# Swaps in a nanobody against a nickel transport protein

The target is a nickel transport protein from Kryptobacter tengchongensis.

Target sequence: MRVKFKKVLNQRLEIILFKNPFSLKIGDEVEAQVLFEGKPLVNKTVMLYSLVQGKVFEQDVKTDKNGVAKFKINNSGFHLIRLVHLRRCEKCSDADWESFWASFSFEIQQR

Starting nanobody, numbered sequentially along the chain: QVQLQESGGGLVQAGGSLRLSCTTSGLVFFIEVLSWFRQAPGEEREFVGAISVANGLTDYADSVKGRFTISRDNAKNTFYLQMNSLKTEDTAVYYCAALMVDPDPPKGITYYWGQGTQVTVSS

The two are predicted to dock like this:
């Protein structure tokens, strides 16, 4: 049986930081809450990518019962917190699954 | 799928300027970072600079800081590399590369590459 996917382009998936990202430095922990339609996504894998001189580093973390993922800041440079959430769509005529995409970007300065 | 096409390469004298363009098409909504790399004959590919699509922040290799600037034109789905004060050691094939999620299935993040454009800096 073939499974079909489509991307949903509205803002139903949100990433919220509890700290001002301008205050973060290497060694800090950043907390990101993930909400889907206003509710925490529990036990959901969220990725942190950092980009240092063209090289990509990845850290994967699962959200807790409050939808919060905790990442350690290991590098300077561009950082992207990102996830894809899939939902079964039984009433869609064109797909079996909907995909929702969110990202949050910030920069970490070298001290 | 995303497609990247570089243009604007050519021959220029040392001290001169050149602007490269990277036109993006296809699944451009999923591009997170646009980067420029270069490769001289017999050399490894070298990072030149990058721009974050979401917030416009840029990063550059030390060898080009202050001389090269990355910018974008969202209306044309085009990114630019402005190269000033060119040196003979800037001679290389320049590649744009888009860092994006694999759109089908939605897994991972990887670079998608253009075919490159030659820049030759004469003394």
């Amino acid at each position: 049986m073939r499974v079909k996917f489509k991307k949903v382009l509205n803002q139903r998936l949100e990433i919220i930081l509890f700290k001002n990202p301008f205050s973060l430095k290497i060694g800090d922990e950043v907390e990101a809450q993930v909400l889907f339609e206003g509710k925490p996504l529990v036990n959901k894998t969220v990725m942190l990518y950092s980009l240092v001189q063209g090289k990509v580093f990845e850290q994967d973390v699962k959200t807790d019962k409050n939808g919060v993922a905790k990442f350690k800041i290991n590098n300077s440079g561009f950082h992207l917190i990102r996830l894809v959430h899939l939902r079964r769509c039984e009433k869609c005529s064109d797909a079996d699954w909907e995909s929702f995409w969110a990202s949050f970007s910030f920069e970490i300065q070298q001290r | 799928q995303v497609q990247l096409q570089e243009s604007g390469g050519g021959l220029v004298q040392a001290g001169g300027s050149l602007r490269l363009s990277c036109t993006t098409s296809g699944l451009v909504f999923f591009i997170e970072v646009l980067s420029w790399f270069r490769q001289a004959p017999g050399e490894e590919r070298e990072f030149v600079g990058a721009i974050s699509v979401a917030n416009g922040l840029t990063d550059y290799a030390d060898s080009v800081k202050g001389r090269f600037t990355i910018s974008r034109d969202n209306a044309k789905n085009t990114f630019y590399l402005q190269m000033n004060s060119l040196k003979t050691e800037d001679t290389a094939v320049y590649y744009c590369a888009a860092l994006m999620v694999d759109p089908d299935p939605p897994k991972g993040i990887t670079y998608y590459w253009g075919q490159g454009t030659q820049v030759t800096v004469s003394s």

Every structure and every effect on binding described here is computed rather than measured.

## L99M+Y111I

Both swaps lie in the binder's CDR3, where L99 rests against target V56 and Y111 hydrogen-bonds to the backbone of target G54. As a variant of the starting design, L99M+Y111I is predicted to be a far weaker binder and is not kept. No reliable pose emerges. Isoleucine cannot make the tyrosine's hydrogen bond, which may matter, but the two effects are not separated.

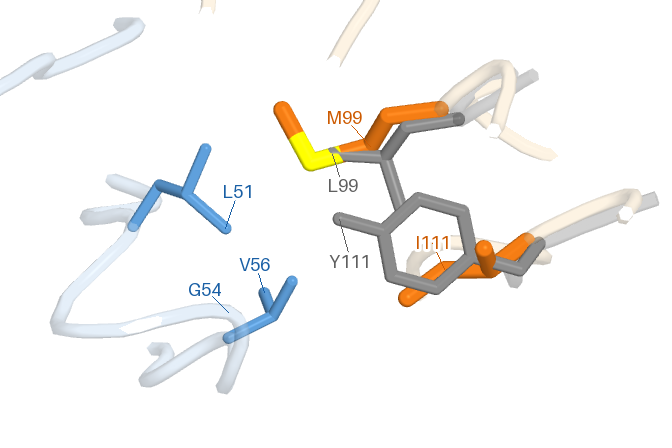
L99M+Y111I near target L51, G54 and V56, with old side chains gray, new ones orange and target residues blue. Throughout, dashed lines are the polar contacts of just the one model drawn; the description keeps to bonds found in a majority of the models.

## N55S+L57R

In CDR2, N55 grazes target S105 and F106, while L57 lies against target E107. What N55S+L57R produces is tighter predicted binding, and the variant becomes the parent sequence, on which further swaps are made.

R57 stays against E107, and S55 brushes the same glutamate. Some contacts elsewhere disappear, including a salt bridge from binder E32 to target R82. A positive side chain plausibly suits an acidic neighbor better than leucine does, although neither swap can be credited alone.

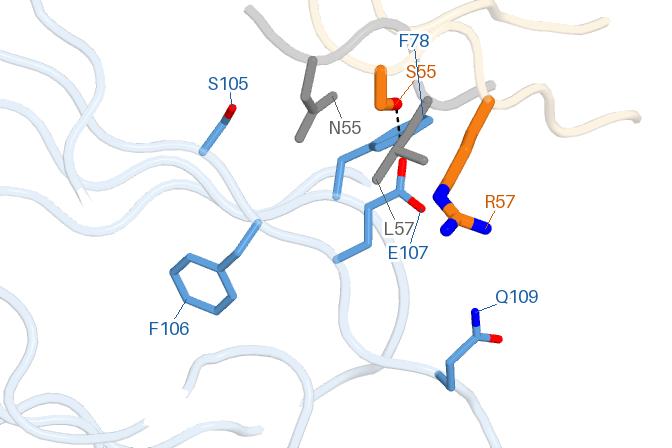
N55S+L57R with target F78, S105, F106, E107 and Q109.

## S55G+Y111F

Binder S55 makes only light contact with target E107, and Y111 bonds to the target G54 backbone. According to the prediction, S55G+Y111F makes the binder much worse at holding the target, so the parent sequence stands. The complex cannot be modelled with confidence. Either a more flexible CDR2 or the missing tyrosine hydroxyl could be responsible.

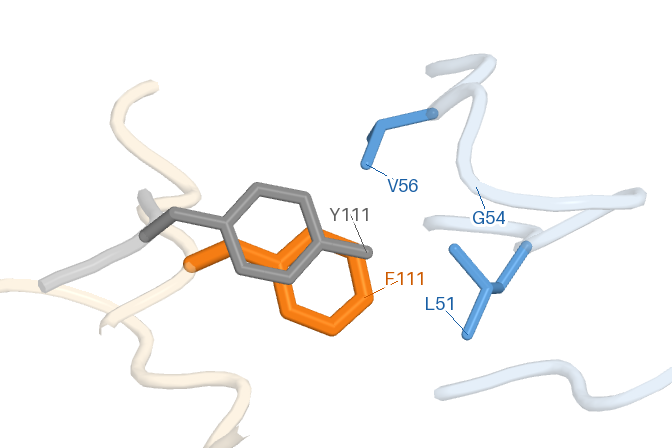
Y111F beside target L51, G54 and V56.

## F29H+Y111F

F29 in CDR1 has no persistent target contact, whereas Y111 has its hydrogen bond to target G54. As a variant of the parent sequence, F29H+Y111F is a far weaker binder in the model and is dropped.

H29 also finds no steady partner. F111 sits against target L51 and G54 without the hydrogen bond, and binder D59 loses its bond to target Q53. The hydroxyl is the likelier cause, since position 29 contributes little direct contact.

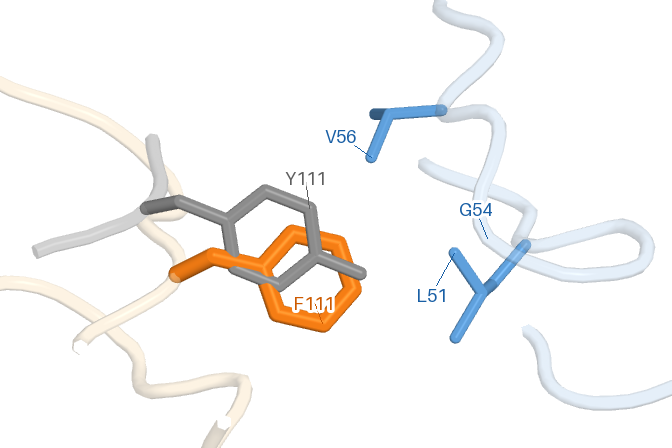
Y111F with target L51, G54 and V56.

## V101W+P103D

In the binder's CDR3, V101 contacts target R82 and P103 contacts target W101. V101W+P103D produces essentially unaltered predicted binding, and the parent sequence is retained.

The new tryptophan spreads over target R82, W101, A102 and S103, and binder F30 picks up target K7 and L9. The aspartate makes no lasting contact. Gains from the larger ring may be offset by the loss of the proline contact.

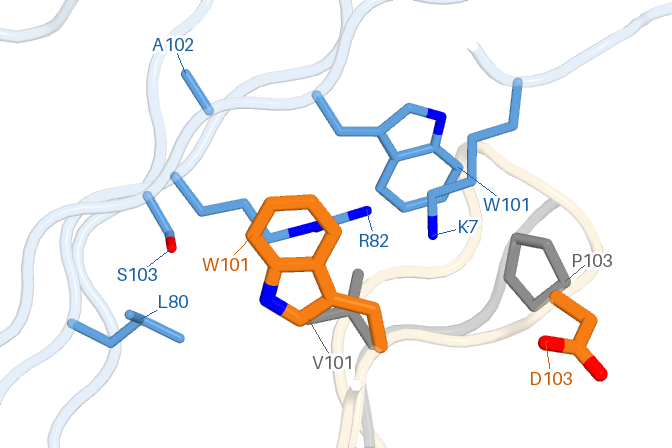
V101W+P103D among target K7, L80, R82, W101, A102 and S103.

## Y111F

This trial changes only the hydroxyl through which binder Y111 bonds to the target G54 backbone. According to the prediction, Y111F leaves the binder far worse at holding the target, and it is rejected. No dependable pose is found. The hydrogen bond probably anchors this end of CDR3, and its loss could suffice to explain the earlier results involving position 111.

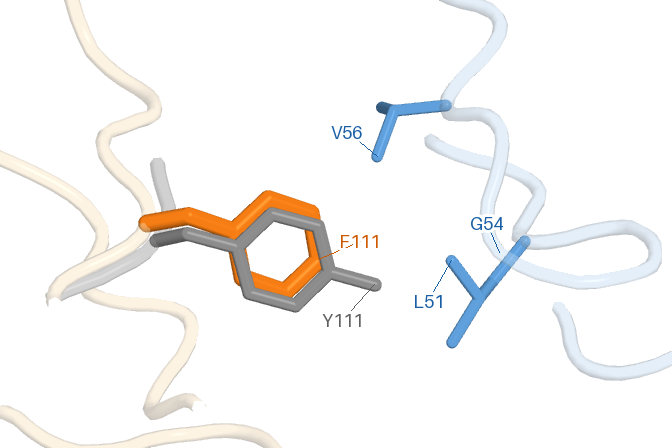
The single swap Y111F near target L51, G54 and V56.

## P106F+I109V

Within CDR3, P106 has no stable contact in the parent sequence, and I109 leans on target Y49. The P106F+I109V variant is a stronger predicted binder and becomes the parent sequence.

The pose shifts. V109 meets target V56 and F78, while binder F106 only skims target Y49. Binder P105 settles onto target V84 and W101, and binder R57 gains a hydrogen bond to target Q109, although binder L99 leaves target V56. The benefit seems to come from reseating the interface and cannot be assigned to either swap.

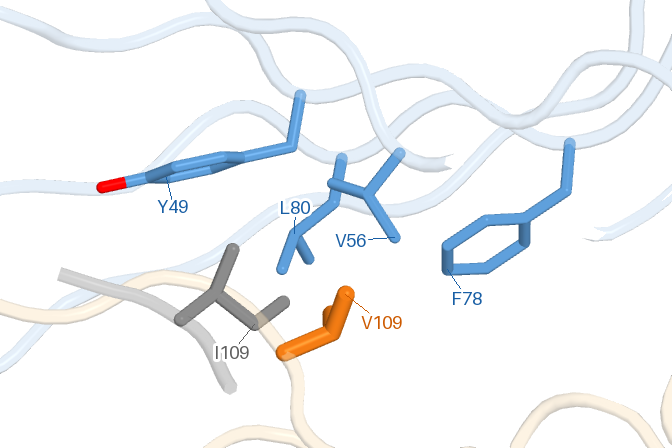
I109V with target Y49, V56, F78 and L80.

## S52N

S52 in CDR2 hydrogen-bonds to target E107. What S52N produces is tighter computed binding, and the swap is carried forward. N52 lies against E107 in place of that bond. The larger polar side chain may fit better beside the glutamate, but the contacts alone do not explain the gain.

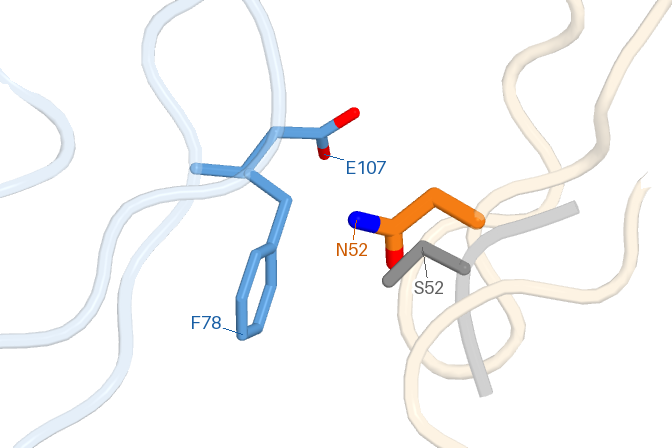
S52N beside target F78 and E107.

## L99I

In the current parent sequence, CDR3 residue L99 nestles against target L51 and F78. The prediction is that L99I makes the binder much worse at holding the target, so leucine stays. The variant cannot be placed reliably. Because both side chains are hydrophobic and equal in size, the likely problem is shape: isoleucine branches closer to the backbone.

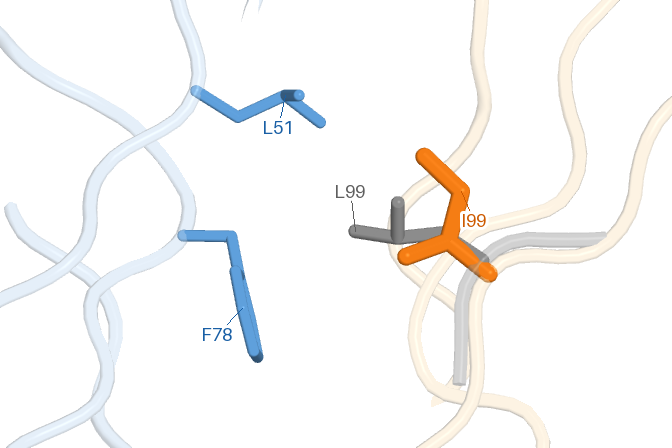
L99I laid onto the parent's pose, with target L51 and F78.

## E32M+D102P

E32 in CDR1 touches target F78, and the backbone of D102 in CDR3 hydrogen-bonds to target R82. As a variant of the parent sequence, E32M+D102P is a weaker predicted binder and is set aside.

M32 reaches target F78 and L80, but P102 only grazes target R82 and W101. Hydrogen bonds from the binder's D104 backbone to R82 and from binder R57 to target Q109 also vanish. Proline may distort the loop around R82, though its effect is not isolated.

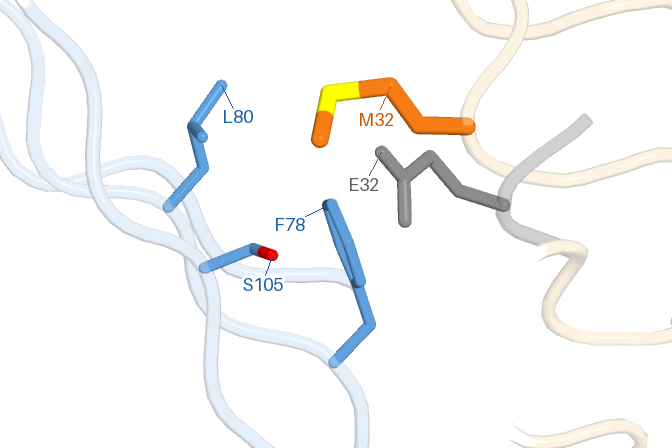
E32M with target F78, L80 and S105.

## V33L

V33 in CDR1 sits against target L51 and F78. V33L produces far weaker modelled binding and is not adopted. L33 keeps F78 but loses L51, and CDR2 loses the contacts of N52 and S55 with target E107 and the R57 bond to target Q109. The longer side chain probably fits poorly here and displaces the neighboring loop.

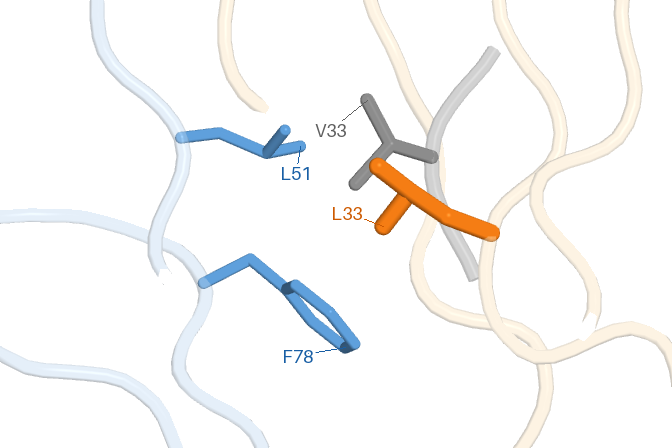
V33L beside target L51 and F78.

## F106E

In the parent sequence, binder F106 now covers target V84 and L86. According to the prediction, F106E makes the binder far worse at holding the target, and phenylalanine is retained.

The glutamate has no steady partner, and the backbones of binder D104 and K107 lose their bonds to target R82. A charge is presumably a poor match for this hydrophobic patch, and releasing the patch may loosen the surrounding CDR3.

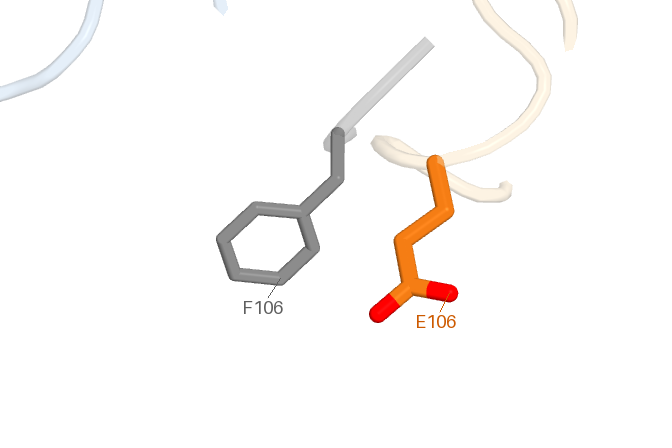
F106E, with the parent binder laid onto the variant's pose.

## P105Y

P105 in CDR3 rests on target V84 and W101. The P105Y variant is expected to be a much weaker binder than the parent sequence and is discarded. The pose moves, Y105 makes no consistent contact, and binder N52 and S55 lose their interactions with target E107. Proline's compact ring likely supplies a fit or a loop shape that tyrosine cannot reproduce.

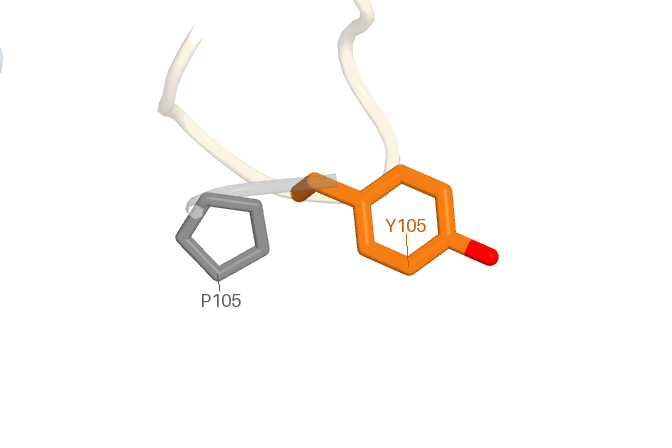
P105Y, with the parent binder superposed on the variant's pose.

## E32F+S55D

Binder E32 contacts target F78, while binder S55 hydrogen-bonds to target E107. What E32F+S55D produces is weaker predicted binding, leaving the parent sequence in place.

F32 moves to target L80, and D55 has no stable contact. Binder N52 trades E107 for target F78 and S105, and binder R57 lets go of target Q109. Repulsion between D55 and E107 is a plausible cause, but F32 may also contribute.

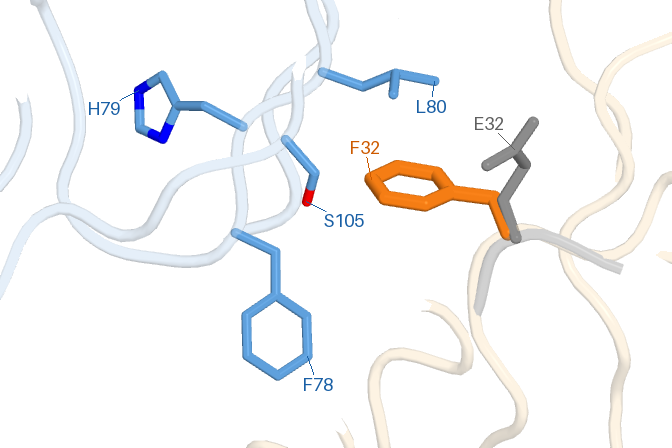
E32F with target F78, H79, L80 and S105, the parent binder laid onto the variant's pose.

## L99V+G108Y

In CDR3, L99 contacts target L51 and F78, and the G108 backbone hydrogen-bonds to target R82. In the prediction, L99V+G108Y makes the binder far worse at holding the target, and neither swap is kept. There is no trustworthy pose to inspect. Valine branches near the backbone as isoleucine does, and tyrosine adds bulk to the loop, so either could be at fault.

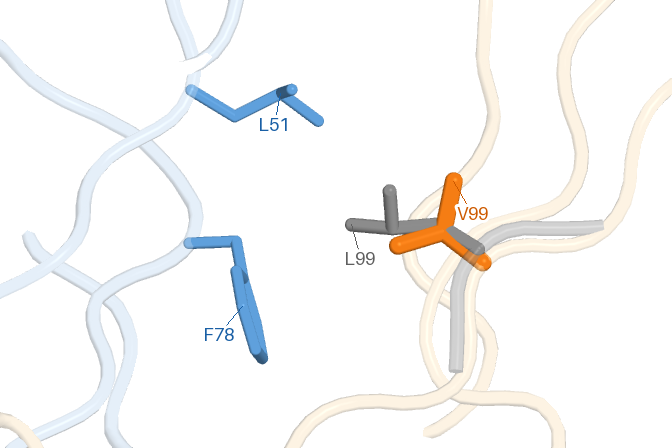
L99V laid onto the parent's pose, with target L51 and F78.

## G108F

This trial changes only binder G108, whose backbone bonds to target R82. As a variant of the parent sequence, G108F is a far weaker predicted binder and is rejected.

F108 holds no steady contact. Binder P105 also leaves target W101, and framework residue Y60 loses its backbone bond to target Q53. The loop probably needs glycine's small size or conformational freedom, which would also fit the result with G108Y.

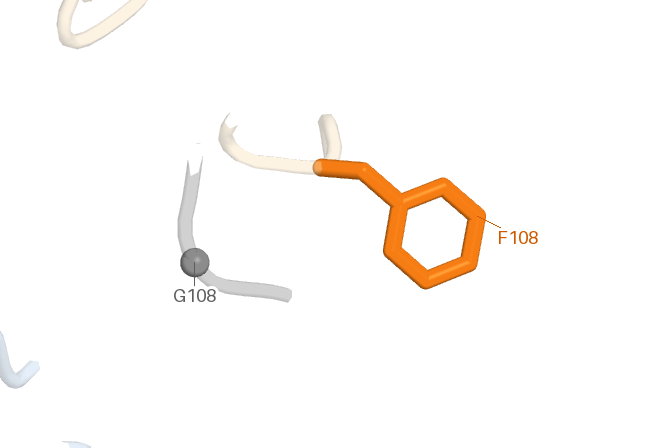
G108F, with the parent binder overlaid on the variant's pose.

## S52N+N55S+L57R+P106F+I109V

The best design carries these five swaps. It is predicted to bind far better than the starting nanobody, with moderate confidence in the modelled interface.

Final sequence: QVQLQESGGGLVQAGGSLRLSCTTSGLVFFIEVLSWFRQAPGEEREFVGAINVASGRTDYADSVKGRFTISRDNAKNTFYLQMNSLKTEDTAVYYCAALMVDPDPFKGVTYYWGQGTQVTVSS

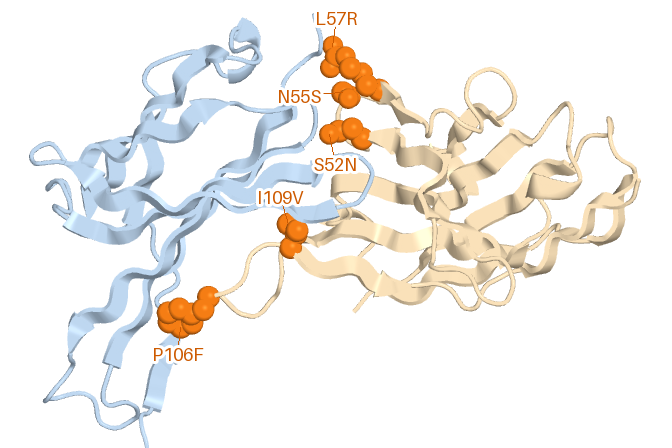
The whole final complex, with the target pale blue, the binder pale orange and the changed side chains as orange spheres.

The predictions favor closely fitted hydrophobic side chains on the target's strands: binder V33 and L99 on target L51 and F78, and binder V109 on target V56 and F78. Shape appears to matter, since even V33L and L99I are strongly disfavored. Nearby, binder position 111 needs tyrosine, whose hydroxyl bonds to the target G54 backbone, while framework F47 and Y60 engage the same target loop.

Around target R82, the favored CDR3 offers backbone hydrogen bonds from D102, D104, K107 and G108. Binder P105 and F106 between them cover target V84, L86 and W101. The predictions argue against tyrosine at binder position 105, glutamate at 106 and aromatic bulk at 108.

Near target E107 and Q109, they favor neutral polar or positive side chains in CDR2, namely N52, S55 and R57, with the arginine forming a salt bridge to E107. An acidic residue at binder position 55 and proline at 102 are probably best avoided, although both appear only alongside a hydrophobic replacement of binder E32.